# Designing a minibinder against a BTB domain protein

The chemical problem at this site is one of mixed character. Nonpolar side chains sit close to acidic, basic and polar ones on a largely helical surface, and a binder has to cover the first kind while leaving the others with partners or with water. The target is a BTB domain-containing protein from Caenorhabditis auriculariae, and the binder is a helical miniprotein of 74 residues.

Target sequence: MVFDCTVTLNVGGQLFYTRRSTLANRGENELYKIYSGQTMAESNGTYFIDRDPTLFRYILNYLRDGRVIFPDDPLIMAQLFQEAKALGLEELAEKISLSSKNATGYHDFKF

Starting binder: QKDKEEMREIRLSAAAQKLFKELLEDGYFENEEDAKEFFEALTDVVENYAKKRGTSFEEVYEKVMERWEEELAQ

Folding the sequences together gives this model.
Amino acid sequence: MVFDCTVTLNVGGQLFYTRRSTLANRGENELYKIYSGQTMAESNGTYFIDRDPTLFRYILNYLRDGRVIFPDDPLIMAQLFQEAKALGLEELAEKISLSSKNATGYHDFKF
Amino acid sequence: QKDKEEMREIRLSAAAQKLFKELLEDGYFENEEDAKEFFEALTDVVENYAKKRGTSFEEVYEKVMERWEEELAQ
Repeated sequence: MVFDCTVTLNVGGQLFYTRRSTLANRGENELYKIYSGQTMAESNGTYFIDRDPTLFRYILNYLRDGRVIFPDDPLIMAQLFQEAKALGLEELAEKISLSSKNATGYHDFKF
Repeated sequence: QKDKEEMREIRLSAAAQKLFKELLEDGYFENEEDAKEFFEALTDVVENYAKKRGTSFEEVYEKVMERWEEELAQ
């Protein structure tokens, strides 16, 4: 019944535009909550996401295509992992963190 | 299932250990588990990058940490 409209996302003060259906493409996550109506719009009709916008375009491209071309920069990749976890995009986070796993596979990490 | 944590025992440099504690104390991470997940992911990404480039993990890790500290200091 509802038309697939354009949604405006305010990510830390920067505006992003996407189709509403894009927010539903990758299962349950914080963007899906906007699609499903669990997250309320601001009074101006935009949806606020309390995250830094710098890497958010990678998130949108992932939602659109199920993959994204990452920059060849290990710090940016780790920061993108942080954003994926914050937004509940577990498959994306796993793709980022597991890219280095080889045949043997165990990582023991202790602080 | 067993503990699904794949924990890597990593001997962080003194600088990396200090940054971990500072960021956790400053609230950069919501909790210690998130901080550990981030540093595990960073290690994995640096390993892959170093392997792909045929360079030392330690050299890449140090440069990444220096750059991250510069970004955080702005």

All structures and outcomes here are computed predictions, not experimental measurements. Each design is made from, and compared with, the best one so far, called the working design. Residues belong to the binder unless marked as the target's.

## Helices 3 and 4

The first design combines Lys36 to Val with Val45 to Ser, both in helix 3, and is predicted to be neutral for binding. Lys36 only grazes target Phe111, and valine there has no steady partner. Val45 lies against target Pro74 and Met77. Serine keeps the proline contact, gives up the methionine and hydrogen bonds to target Ser100.

The binder also shifts, bringing Phe38, Leu42 and Val46 against target Gln79, Leu75 and Pro74, respectively. These gains may offset the lost nonpolar contact. The starting binder remains the working design.

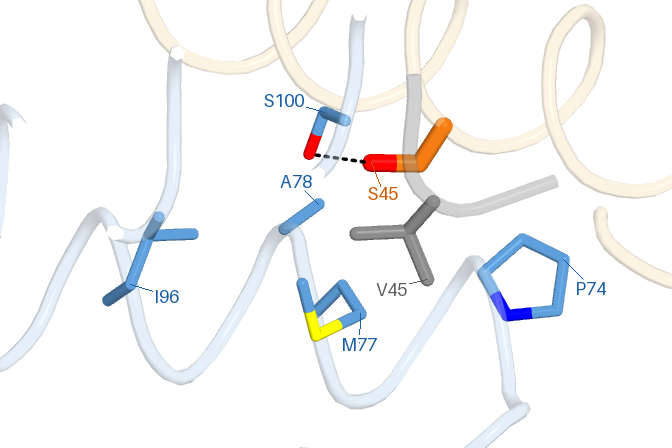
Val45 to Ser near target Pro74, Met77 and Ser100, with the old side chain in gray, the new one in orange and target residues in blue. In every panel, a dashed line is a polar contact in that particular model; the text follows the consensus of the predictions, so the two can differ.

Lys36 to Tyr, on its own, is predicted to hurt binding. The ring rests on target Phe111, which the lysine scarcely reached. An added aromatic contact is therefore no guarantee of improvement, and the contacts do not explain the loss.

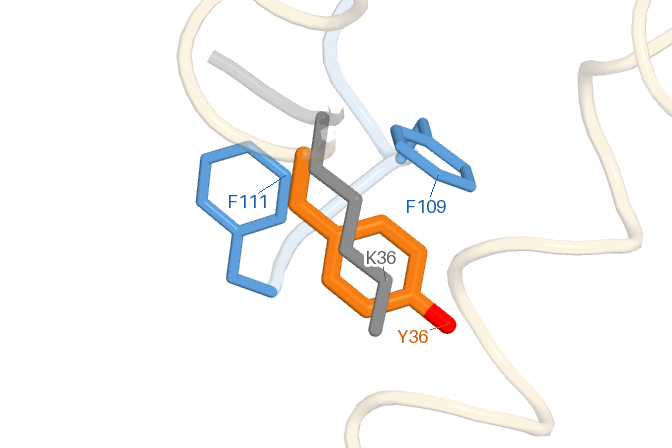
Lys36 to Tyr, with target Phe109 and Phe111.

For Val64 to Ser, in helix 4, the model expects binding to fall sharply. Valine covers target Pro74 and Leu75, and with serine the binder can no longer be placed reliably. A small polar side chain is probably a poor cover for these nonpolar residues, and it may also loosen the binder's own packing.

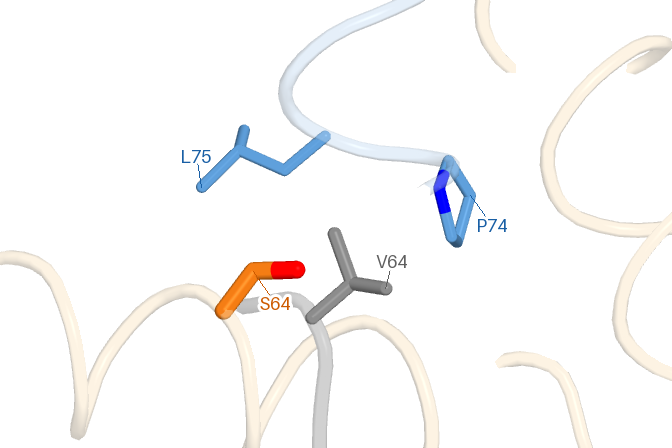
Val64 to Ser, overlaid on the earlier pose beside target Pro74 and Leu75.

## Helix 1 and the rim

The Glu9 to Gly mutant is classed as reducing predicted affinity. Glu9, in helix 1, lies against target Asp108, whereas glycine holds no contact and the binder moves. Two acids are not natural partners, so the cost may come from glycine's tendency to destabilize helices as much as from the missing contact.

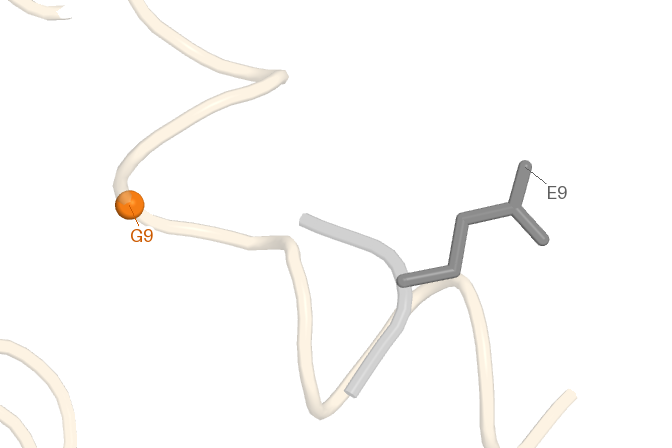
Glu9 to Gly, with the old binder overlaid on the new pose and no target residue near enough to draw.

Phe29 to Tyr together with Glu40 to Tyr is predicted to be unfavorable for binding. In its loop, residue 29 goes from brushing target Gln82 to hydrogen bonding with it. Position 40, in helix 3, has no steady partner before or after. The contacts offer no reason for the decline, and neither mutation can be singled out.

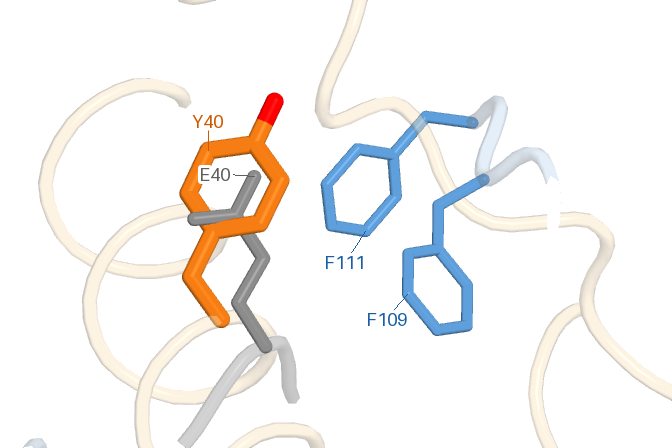
Glu40 to Tyr, with target Phe109 and Phe111.

Met7 to Ile with Ile10 to Phe neither helps nor hurts predicted binding. Neither helix 1 position engages the target steadily, in its old form or its new one. Elsewhere, Glu9 gains a salt bridge to target Lys110 and Leu12 meets target Phe109, while Lys52 loses its salt bridge to target Asp72. These indirect changes may roughly cancel, and the working design stays as it is.

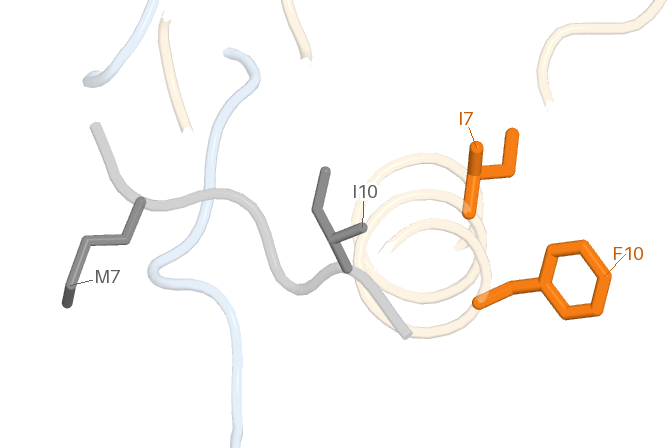
Met7 to Ile and Ile10 to Phe, with the old binder overlaid on the new pose and no target residue within drawing range.

## Helix 3 along the target's Asp72 to Gln82 stretch

For Glu6 to Tyr with Phe38 to Tyr, the model expects a steep fall in binding. It finds no dependable arrangement for the complex. In the working design, Glu6 in helix 1 has no steady partner, while Phe38 lies on target Ala78 and Gln82. That makes position 38 the likelier cause, although this pair alone cannot show it.

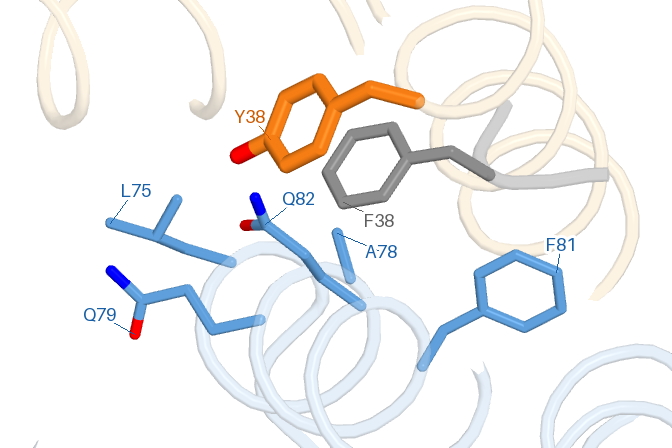
Phe38 to Tyr, with target Leu75, Ala78, Gln79, Phe81 and Gln82.

The double mutant Leu12 to Tyr and Arg53 to Glu is classed as strongly reducing predicted affinity. Loop position 12 makes no lasting target contact with either side chain. Arg53 forms a salt bridge with target Asp72, so glutamate replaces an attraction with two negative charges close together, and the binder shifts. Repulsion is the natural inference, though a contribution from Tyr12 cannot be excluded.

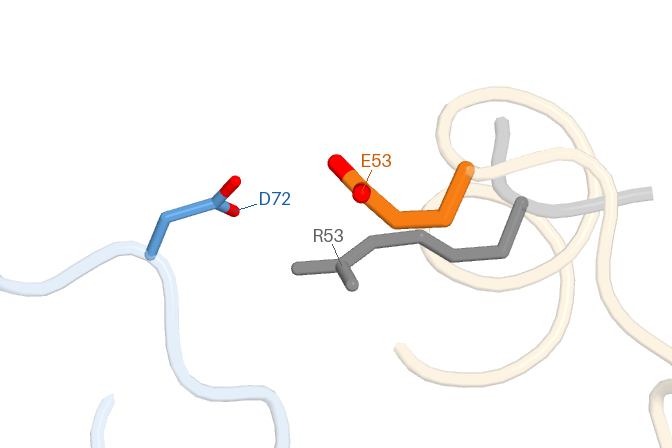
Arg53 to Glu beside target Asp72.

Val46 to Ala is predicted to be unfavorable for binding. Both side chains make only glancing contact with target Pro74, and Asp44 even gains a contact with target Ser100. The interface contacts thus explain little. Valine's extra bulk may help support the binder's helices beside the proline.

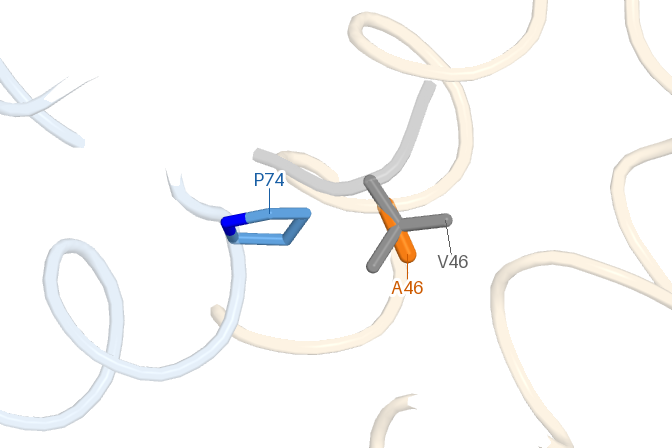
Val46 to Ala next to target Pro74.

Phe38 to Tyr, now alone, is predicted to hurt binding severely. The ring still lies on target Ala78 and Gln82, and the only chemical difference is a hydroxyl group. That group may be crowded, or buried without a hydrogen-bonding partner. Whatever the mechanism, this mutation is enough to produce a large predicted loss without Glu6 to Tyr.

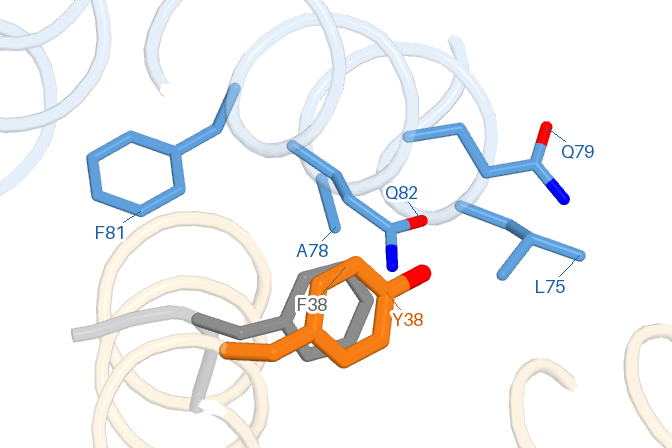
The single mutation Phe38 to Tyr, shown with target Ala78, Gln82 and their neighbors.

For Tyr49 to His with Arg53 to Gly, the model expects binding to drop steeply. Tyr49 normally covers target Asp72 and Pro74, and Arg53 pairs with that same aspartate. The mutant yields no trustworthy placement. Histidine is smaller and more polar than tyrosine, while glycine removes the charge and tends to weaken a helix. Both designs lacking Arg53 fare much worse, but each also carries a second mutation.

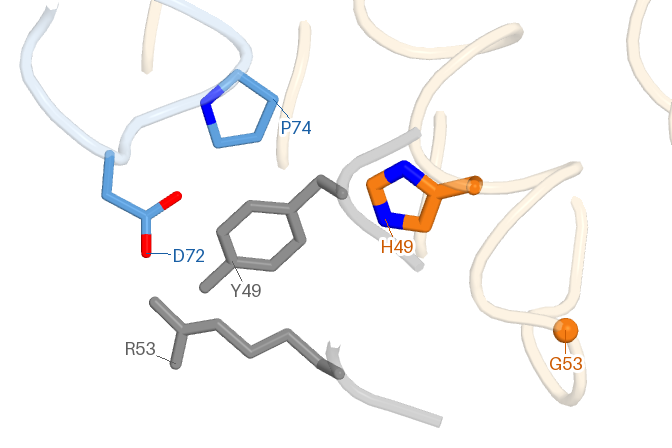
Tyr49 to His and Arg53 to Gly, overlaid on the earlier pose with target Asp72 and Pro74.

## Around the target's aromatic residues

The Ala41 to Val mutant is classed as enhancing predicted affinity. Both residues contact target Phe81 from helix 3, but valine offers the ring more nonpolar surface and probably fills the space better. The binder settles differently, with Ala16 reaching target Phe111 and both Asp44 and Val45 meeting target Ser100, so some of the benefit may be indirect. This becomes the working design, and Val41 is carried forward.

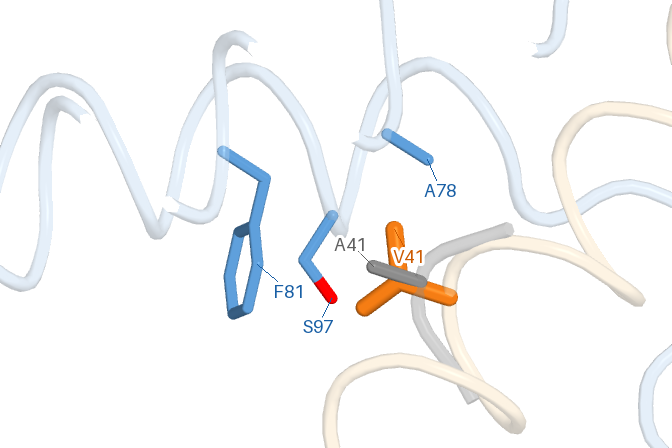
Ala41 to Val, with target Ala78, Phe81 and Ser97.

Phe39 to Tyr is predicted to be unfavorable for binding. In the working design, Phe39 rests on target Phe111. Tyrosine meets target Phe109 instead, and the binder moves. Ser13 loses target Phe109, Ala16 loses target Phe111, and Gln17 loses a hydrogen bond to the backbone of target Lys110. The added hydroxyl appears to disturb the fit against the target's C-terminal tail.

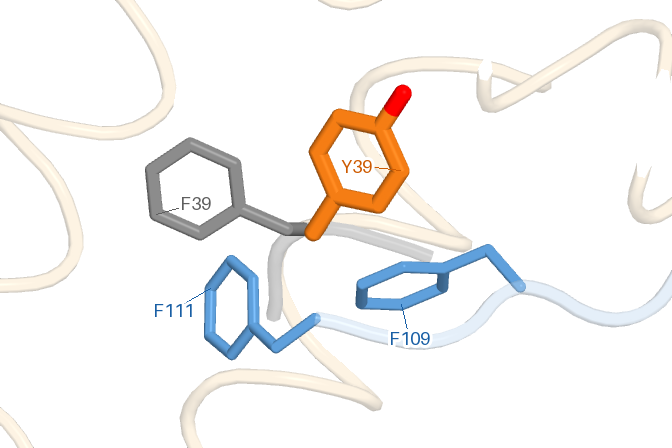
Phe39 to Tyr, with target Phe109 and Phe111.

## The C-terminal half of helix 3 and its neighbors

Tyr49 to Phe neither helps nor hurts predicted binding. Phenylalanine covers target Asp72 and Pro74 just as tyrosine does, which suggests that the ring supplies the useful contact. The hydroxyl seems optional here, whereas adding one is costly at positions 38 and 39. The working design keeps Tyr49.

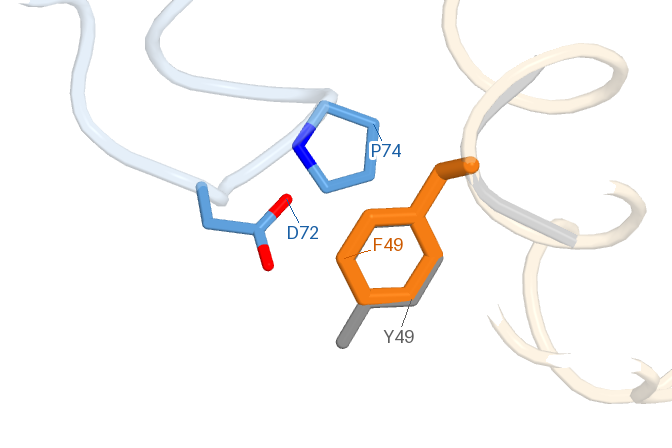
Tyr49 to Phe against target Asp72 and Pro74.

For Glu47 to Phe with Glu58 to His, the model expects binding to fall a long way. Glu47 lies against target Ala103 and Tyr106, and Glu58, in helix 4, just brushes target His107. With both replaced, the binder's position becomes uncertain. A rigid ring may not fit where Glu47 sits, or the loss of two negative charges may matter. The pair does not separate these possibilities.

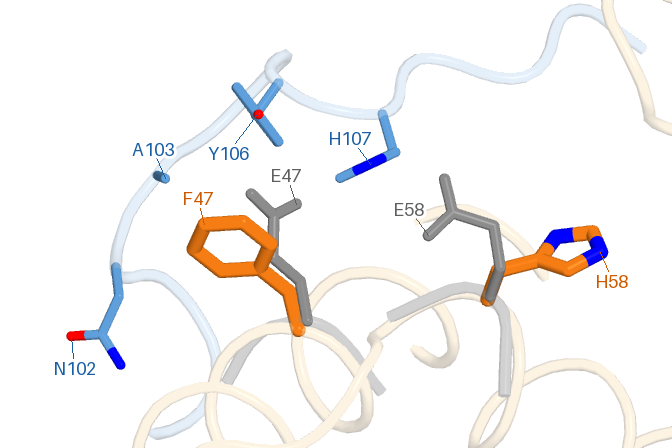
Glu47 to Phe and Glu58 to His, overlaid on the earlier pose with target Ala103, Tyr106 and His107.

The Lys51 to Trp mutant is classed as neutral for predicted affinity. Lysine and tryptophan alike only skim target Asn102. The large ring finds no substantial new surface to cover, and Lys51 stays in the working design.

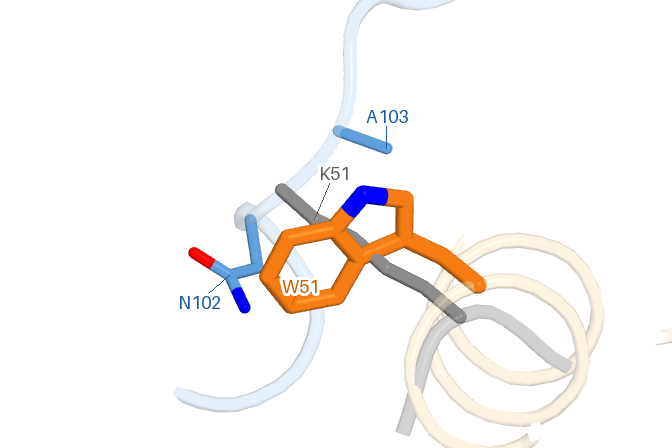
Lys51 to Trp near target Asn102 and Ala103.

Asp44 to Asn together with Val45 to Leu is predicted to be favorable for binding. Asparagine keeps the contact with target Ser100 but gives up the aspartate's salt bridge to target Lys101. Leucine retains valine's contacts with target Pro74, Met77 and Ser100 and extends to target Ala78.

Elsewhere, Asp34 gains a salt bridge to target Lys85, Leu42 meets target Leu75, and Asn48 meets target Ala103. Meanwhile Ser13 and Tyr61 lose target Phe109, and Lys36 loses target Phe111. Fuller coverage of the helical face plausibly outweighs these losses, but the credit belongs to the pair, especially since serine at position 45 was tolerated in another combination. Both mutations join the working design.

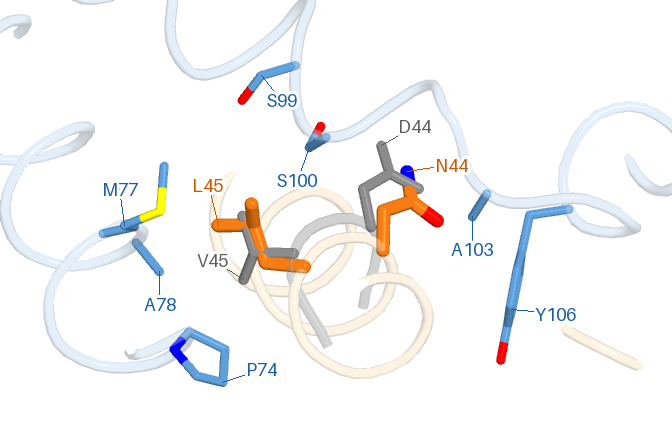
Asp44 to Asn and Val45 to Leu, with target Pro74, Met77, Ala78 and Ser100 among the residues drawn.

Lys51 to Tyr is predicted to hurt binding. In the current working design, Lys51 hydrogen bonds to target Thr104. Tyrosine makes no steady contact, and Leu42 also loses target Leu75. The neutral result for tryptophan came when the lysine had no such hydrogen bond to lose, which may explain the difference. The cost of a mutation can depend on the design it is made in.

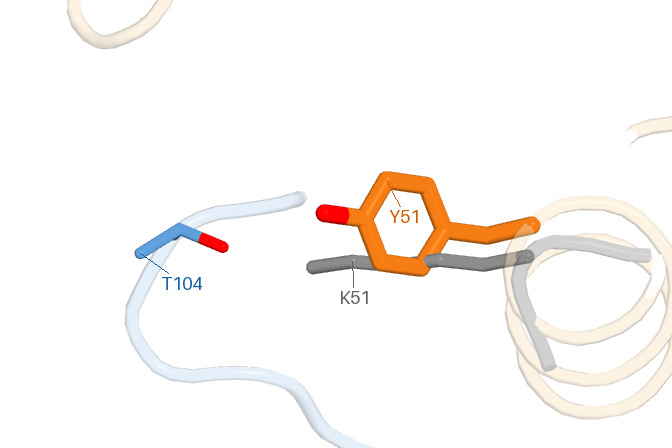
Lys51 to Tyr beside target Thr104.

## The whole interface

The best design overall carries Ala41 to Val, Asp44 to Asn and Val45 to Leu. It is predicted to bind far better than the starting binder, and the model is confident in its interface.

Final binder: QKDKEEMREIRLSAAAQKLFKELLEDGYFENEEDAKEFFEVLTNLVENYAKKRGTSFEEVYEKVMERWEEELAQ

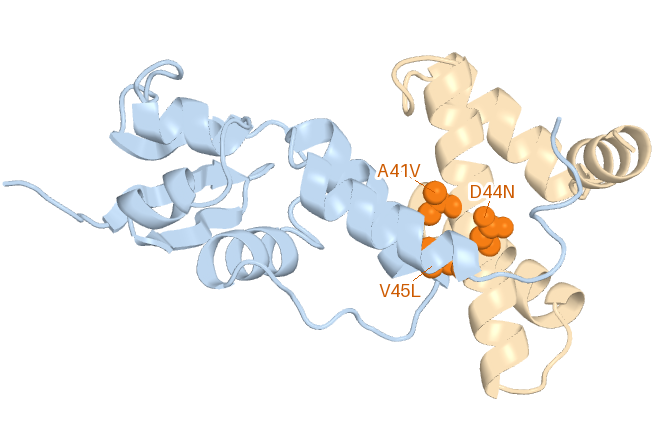
The final complex, with the target in pale blue, the binder in pale orange and the side chains that differ from the start as orange spheres.

The predictions favor a nonpolar center covering target Pro74, Leu75, Met77, Ala78 and Phe81. Helix 3 supplies most of it, with phenylalanine at 38, valine in preference to alanine at 41 and 46, leucine at 42, and Leu45 accompanied by Asn44. Position 49 accepts either tyrosine or phenylalanine. In helix 4, nonpolar Val64 and Trp68 cover target Leu75.

Around that center, the favored design has complementary charges and hydrogen bonds. Lys52 and Arg53 face target Asp72, Arg67 faces target Asp73, and Asp34 and Glu37 face target Lys85. Tyr28 and Glu71 hydrogen bond to target Gln82 and Gln79, respectively. Asn48 bonds to the backbone of target Ser99, Ser100 and Ala103, and Lys51 to target Thr104.

The predictions argue most strongly against tyrosine at 38 and serine at 64. On the evidence of paired mutations, they also argue against removing or reversing the charge at 53, and against replacing Glu47 and Glu58 together. Glycine at 9 and tyrosine at 36, 39 or 51 are disfavored as well. No design that adds an aromatic ring at the rim improves predicted binding, and both gains come from designs with a modestly larger aliphatic side chain already facing the target's nonpolar surface.